User: The target is a DUF3775 domain-containing protein from Paracoccaceae.

Target sequence: MPEIHPDIVAQVILLAREAEDSGSSTARAELSAFIAGLTEDDALALVAIAWIGRESFAPEEWDEALSTARDEARSPTESYLAGLPQLAGYLEDGLEALGISAGEAEEDLM

Starting binder: SVEEQIRKLAEESKREGYLAFLASGGNISVPDILRLVRQLAKERGYSKEAVKAVAEIMTRLVRAVQEERERIKRRQ

Folding the sequences together gives this model.
Amino acid sequence: MPEIHPDIVAQVILLAREAEDSGSSTARAELSAFIAGLTEDDALALVAIAWIGRESFAPEEWDEALSTARDEARSPTESYLAGLPQLAGYLEDGLEALGISAGEAEEDLM
Amino acid sequence: SVEEQIRKLAEESKREGYLAFLASGGNISVPDILRLVRQLAKERGYSKEAVKAVAEIMTRLVRAVQEERERIKRRQ
């Protein structure tokens, strides 16, 4: 199970949607800067969530996705993620597949 | 049988992976190949066991390609 705080994932989704909707290089840079300010562990968790959302890994393969994110890092994580044109959708689908509600994780899931 | 599914999926994944490799200019990654394997298996209704086996095969192949490209770069 991901240990990244769901609010961080929600903020990335919001920034990614703004960048995708506007097509703005400023919005893309803001997304990249936010991710660059995260811990390495949080940034890698975002990669793993996105890969689950795009179906590179199944949700039960969380440990494998995270391990692969560490092993396959070839560029800064913020550059990689900000370059994904469907990042917001991938993250939303990844959270759903993992059973995580970004806005209600603490309240709703018994 | 799972063995038959593994053989078919591996053959399809190698063919489609090679085409993707050419289309990308030789820039295929492990997560890209894994997405391809899972997409092919979903289209064919293949089992999770077949997907896992073929994913391991294709990961090794992609990593070998990446290593060979790095060796070539070092000679230049």

Advisor: All the structures and binding effects that follow are computed predictions, not measurements.

User: The first mutant combines Q39K and Q66R, both in binder helices. Q39 has no lasting hold on the target, and Q66 only grazes target E72 and R74. How does it rate for predicted binding?

Advisor: Beneficial, most likely, and it becomes the baseline. R66 forms a salt bridge with target E72 and rests against R74, despite their shared positive charge. K39 stays unengaged, so the bridge is the likelier cause, though neither substitution is tested alone.

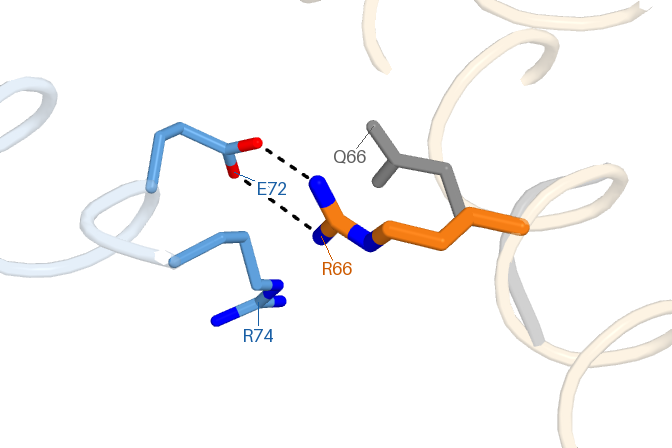
Q66R beside target E72 and R74, with the old side chain gray, the new one orange and target residues blue. Throughout, dashed lines are the polar contacts of just the one model drawn; some don't hold up in repeat predictions, and the text doesn't count them.

User: In binder helix 2, P31 sits against target W51 and makes a backbone hydrogen bond to S56. Binder R35 touches S56 and hydrogen-bonds to the backbone of target R54, near its positive charge. Would P31K with R35Y be predicted to bind better or worse?

Advisor: Far worse than the baseline, with no reliable placement on the target. A flexible, charged lysine may be a poor replacement for a proline ring against tryptophan, but the bulky tyrosine could equally be responsible.

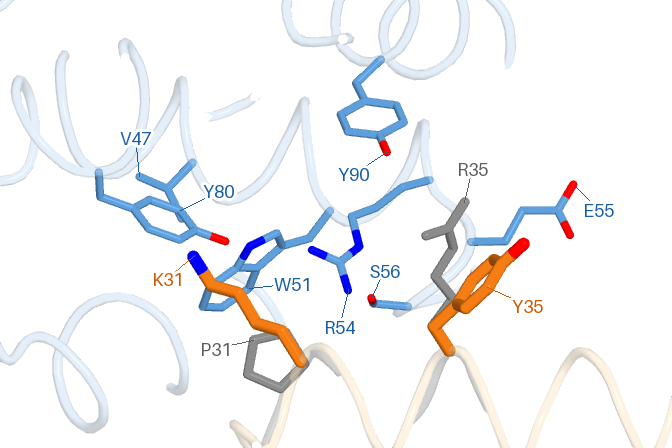
P31K and R35Y laid onto the baseline pose, near target W51, R54, E55 and S56.

User: Binder D32 forms a salt bridge with target R54, whose backbone R35 holds. If I introduce D32W and R35L, does predicted binding go down?

Advisor: Yes, it drops sharply, and the binding position becomes uncertain. Neither new side chain can supply the lost bridge or backbone bond, which suggests R54 needs polar partners.

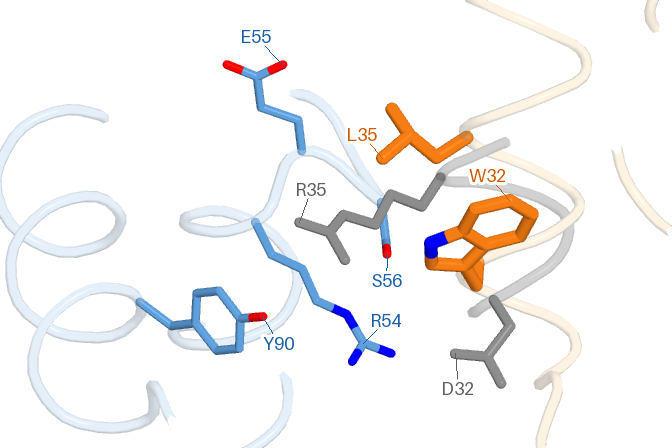
D32W and R35L near target R54, E55, S56 and Y90.

User: Take F21Y, at a helix 1 position with no regular target contact, and R35Q, replacing that same arginine beside target R54. Would the modelled binder hold on more firmly?

Advisor: Yes, more firmly, and this is the new baseline. Q35 keeps the bond to the R54 backbone and also hydrogen-bonds to its side chain. A neutral amide plausibly relieves the repulsion between arginines. Y21 remains unengaged, although an indirect contribution is possible.

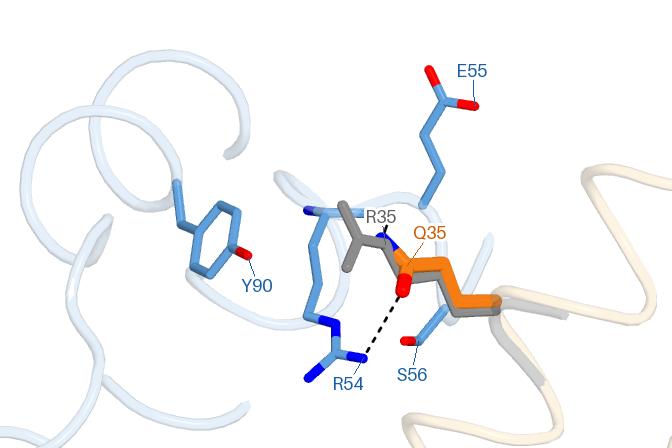
R35Q beside target R54, E55, S56 and Y90.

User: Binder S29, in the loop before helix 2, doesn't engage the target, while V30 leans on target E72. Do the predictions favor S29N with V30T or disfavor it?

Advisor: They strongly disfavor it. N29 brushes E72, and T30 hydrogen-bonds to it while touching target T68. These contacts don't explain the loss.

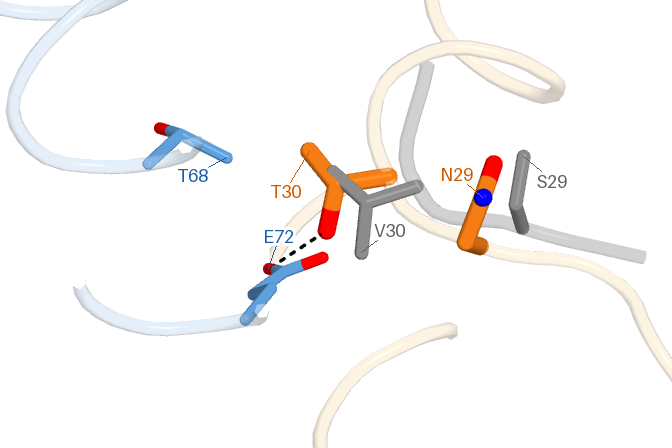
S29N and V30T near target T68 and E72.

User: Now pair V30T, again replacing the valine against target E72, with S24G, at a helix 1 position without target contacts. Is that a stronger predicted binder than the baseline?

Advisor: No, much weaker. T30 again meets T68 and bonds to E72, while binder K48 loses its salt bridge with target E60. Glycine may loosen helix 1, and the threonine hydroxyl may not repay the cost of shedding its water.

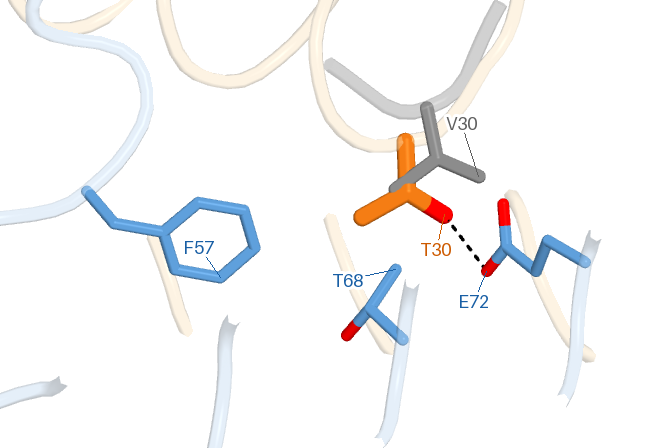
V30T near target F57, T68 and E72.

User: Binder V30 and R66 both meet target E72, the arginine through a salt bridge close to target R74. How do V30T and R66Q rate together?

Advisor: Harmful to binding, the predictions say. T30 touches T68 and gains side-chain and backbone hydrogen bonds with E72, but Q66 only skims E72 and R74. The added bonds apparently don't make up for the lost bridge.

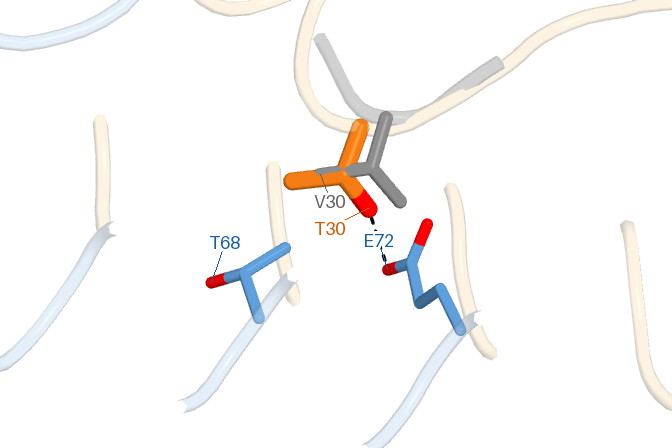
V30T beside target T68 and E72.

User: Would I33V with R66Q be expected to bind better or worse? Binder I33, in helix 2, has no persistent target contact, and R66 bridges to target E72.

Advisor: Worse than the baseline. V33 stays unengaged, Q66 hydrogen-bonds to E72, and binder R63 picks up a salt bridge with target D71. A neutral partner for E72 may be worth less than a charged one, or the smaller valine may weaken the binder's own packing.

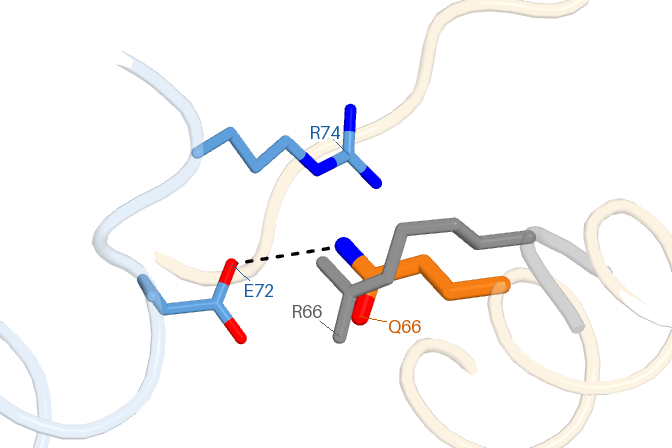
R66Q beside target E72 and R74.

User: So if I combine S29N, at the unengaged loop serine, with R66Q, at the arginine paired with target E72, does predicted binding go down?

Advisor: Yes, steeply. Q66 hydrogen-bonds to E72, which N29 only grazes. Both S29N mutants fare very poorly, so serine may help shape the start of helix 2, though the contacts don't show this.

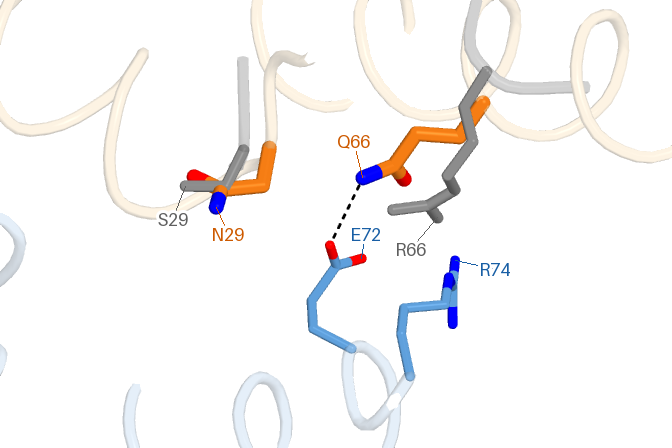
S29N and R66Q near target E72 and R74.

User: Binder Q35 hydrogen-bonds to target R54, and R63, in helix 3, bridges to target E72. With Q35D and R63H, would the predicted hold be firmer?

Advisor: No, far less firm, and no dependable pose emerges. Aspartate might seem a good match for R54, but it cannot donate a hydrogen bond to a backbone carbonyl. Histidine, short and mostly neutral, probably gives up the E72 bridge as well.

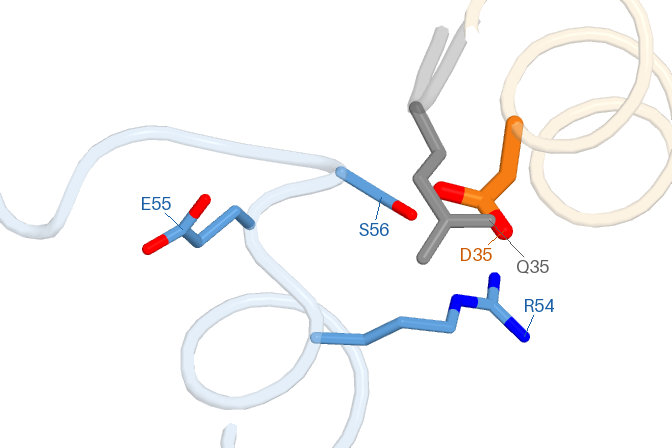
Q35D near target R54, E55 and S56.

User: Binder L34 nestles against target S56 and F57, next to Q35 and its bonds to R54. Do L34F and Q35A favor predicted binding?

Advisor: They heavily disfavor it, leaving the binder without a clear docking position. Alanine removes the bonding side chain, and a rigid phenyl ring may fit this target loop badly. The two effects can't be separated.

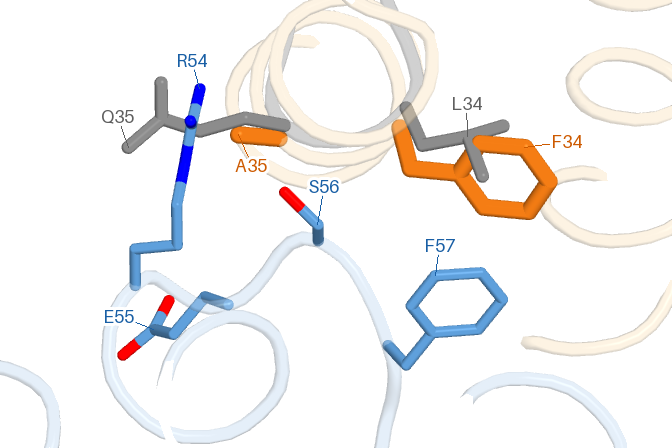
L34F and Q35A laid onto the baseline pose, near target R54, E55, S56 and F57.

User: Binder R38 lies along target S56, F57 and A58, hydrogen-bonds to the E55 backbone and bridges to E61. R63 pairs with target E72. Is R38S with R63H a stronger predicted binder?

Advisor: No, much weaker. Neither new residue engages, and the binder shifts. Its P31 loses the bond to target S56, and its L34 leaves S56 and F57. Instead, binder N27 reaches target S75 and Y80, and V30 makes a backbone bond to E72. The long arginines probably anchor the original pose.

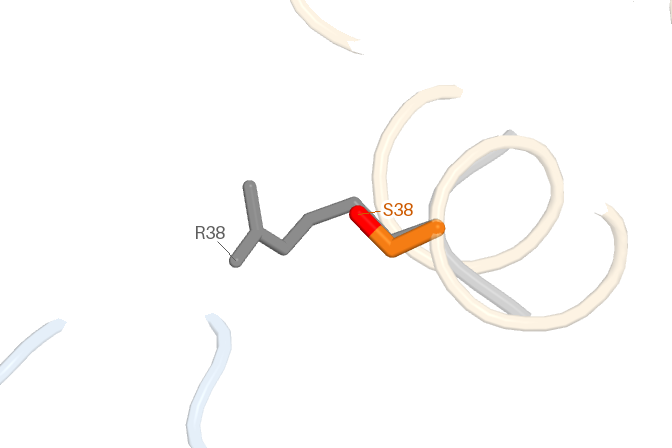
R38S with the old binder laid onto the new pose, where no target residue is close enough to be drawn.

User: How would you rate V30T with R66E? The binder's valine rests on target E72, and its arginine bridges to E72 near R74.

Advisor: Very harmful, by prediction. E66 switches partners to form a salt bridge with R74, while T30 touches T68 and E72 and hydrogen-bonds to the latter. Every V30T mutant has fallen behind, so the glutamate isn't necessarily the cause.

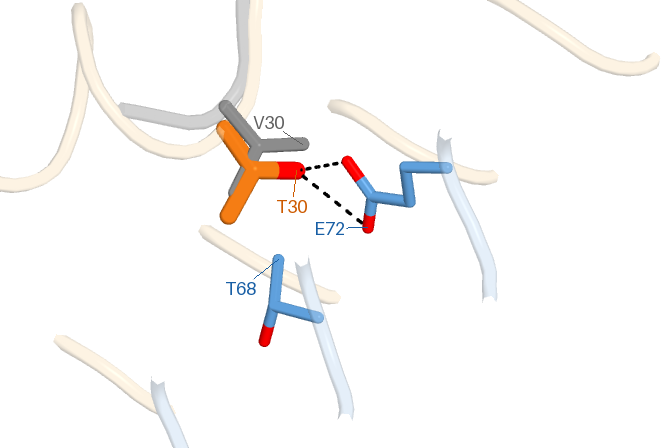
V30T next to target T68 and E72.

User: Binder N27 is a loop residue with no stable target contact in the baseline. Would N27H with R66Q, replacing the arginine bridged to target E72, be predicted to bind better or worse?

Advisor: Worse. H27 stays unengaged, and Q66 hydrogen-bonds to E72. Glutamine here has lost ground with every accompanying substitution, which suggests the position benefits from a salt bridge.

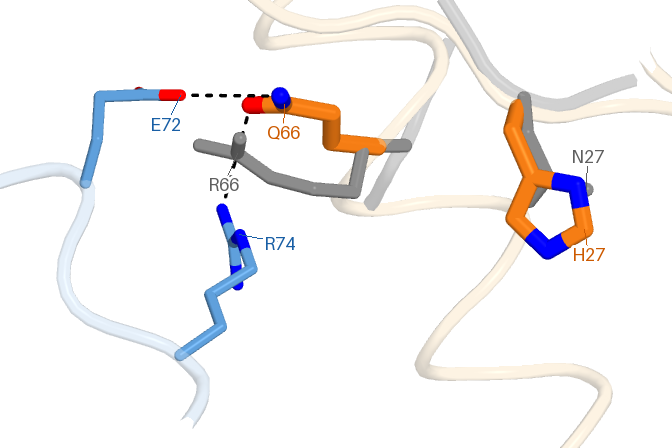
N27H and R66Q, with target E72 and R74.

User: If I introduce L34R, where leucine touches target S56 and F57, and R66E, where arginine pairs with target E72, does predicted binding go down?

Advisor: No, it goes up, and this mutant becomes the baseline. R34 keeps the contact with S56 and F57, hydrogen-bonds to the S56 backbone and bridges to target E61. Its long stem seems to stand in for leucine while its charged tip adds polar contacts. E66 bridges to R74, though it sits near the similarly charged E72. Neither substitution can be credited alone.

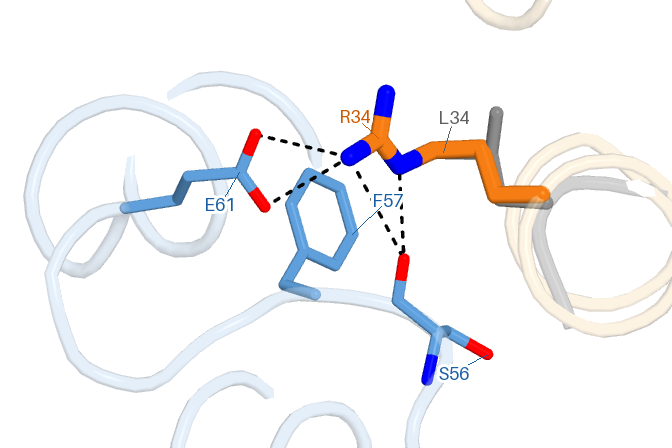
L34R beside target S56, F57 and E61.

User: Binder Q35 now touches target S56 as well as bonding to R54, and R38 stretches along target E55 to A58 and bridges to E61. Would Q35S with R38N give a firmer modelled grip?

Advisor: No, a much looser one. S35 keeps the R54 backbone bond and the S56 contact but loses the R54 side chain. N38 bonds to the E55 and S56 backbones, without the packing or the bridge. Both are probably too short to do the whole job.

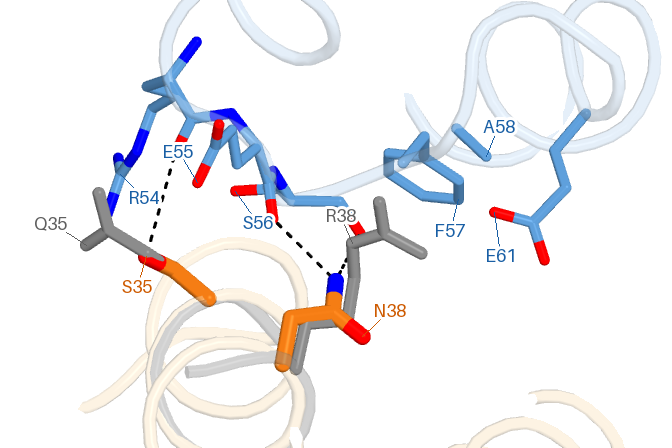
Q35S and R38N along target R54 to A58, with E61.

User: Binder R34 holds target S56, F57 and E61, and Q35 holds R54 and S56. Do the predictions favor R34G with Q35E?

Advisor: They disfavor it strongly and give no trustworthy pose. Glycine removes the side chain at 34 and may destabilize the helix. Glutamate has glutamine's length but lacks its hydrogen-bond donor, and could be repelled by target E55.

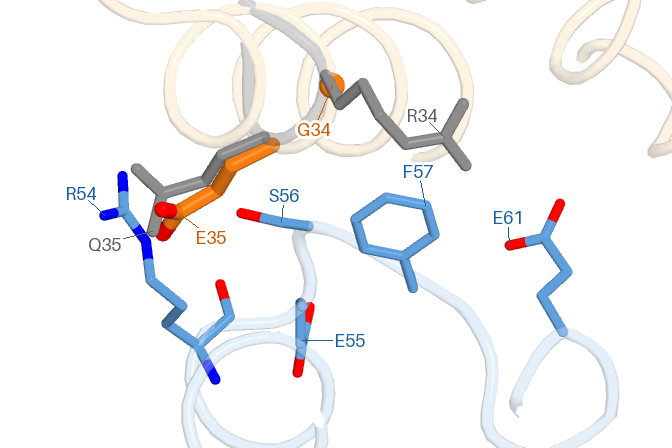
R34G and Q35E laid onto the baseline pose, near target R54 to F57 and E61.

User: Binder K42, farther along helix 2, bridges to target E55 in this baseline. Is K42L with R34G, replacing the arginine on target S56, F57 and E61, a stronger predicted binder?

Advisor: No, far weaker, and again the placement is uncertain. Both substitutions remove a positive charge facing an acidic stretch of the target, which probably matters alongside the lost packing at 34.

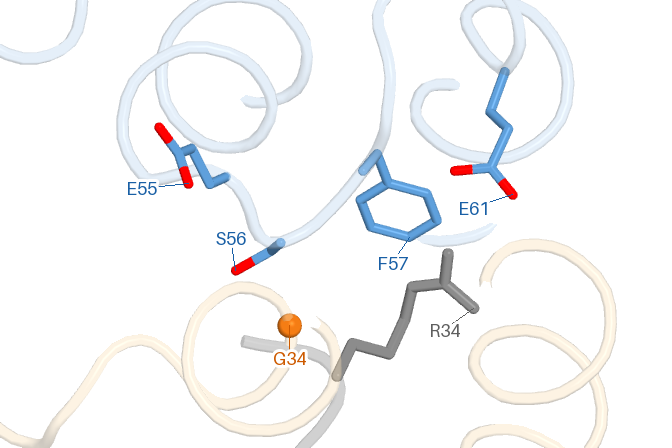
R34G laid onto the baseline pose, near target E55, S56, F57 and E61.

User: Rate Q35N with R38E for predicted binding. The binder's glutamine bonds to target R54, and its arginine follows the adjoining loop to E61.

Advisor: Very harmful, most likely, with no convincing bound position. E38 would bring a negative charge toward target E55 and E61, and N35 may fall short of glutamine's reach.

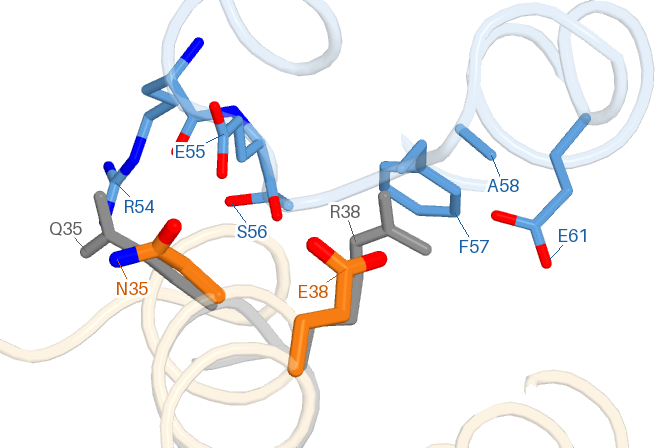
Q35N and R38E laid onto the baseline pose, near target R54 to A58 and E61.

User: Which design is best overall, and what does this target want from a binder?

Advisor: The best carries F21Y, L34R, R35Q, Q39K and Q66E relative to the start. It is predicted to bind far better than the starting design, with a confidently modelled interface.

Final binder: SVEEQIRKLAEESKREGYLAYLASGGNISVPDIRQLVRKLAKERGYSKEAVKAVAEIMTRLVRAVEEERERIKRRQ

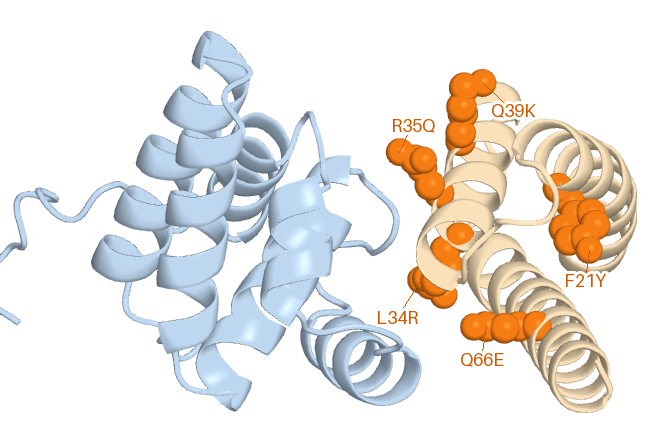
The final complex, with the target pale blue, the binder pale orange and side chains that differ from the start as orange spheres.

The predictions favor binder helix 2 lying along the target's R54 to E61 stretch. Arginines at binder positions 34 and 38 suit it, combining packing, backbone hydrogen bonds and salt bridges to target E61. At 35 they favor glutamine, neutral and long enough to bond to both the backbone and side chain of target R54. Binder P31 against target W51 and D32 paired with R54 appear worth keeping, as do K42 and K48 facing target E55 and E60.

At the neighboring patch, they favor binder V30 against target T68 and E72, R63 paired with E72, and a charged residue at 66, either arginine for target E72 or glutamate for R74.

They disfavor mutants that shorten the side chain at 35 or 38 or make it acidic, and those with glycine or phenylalanine at 34, threonine at 30, asparagine at 29, histidine at 63 or a return to glutamine at 66. Because every substitution comes paired with another, these preferences are inferences, best supported where the pattern repeats.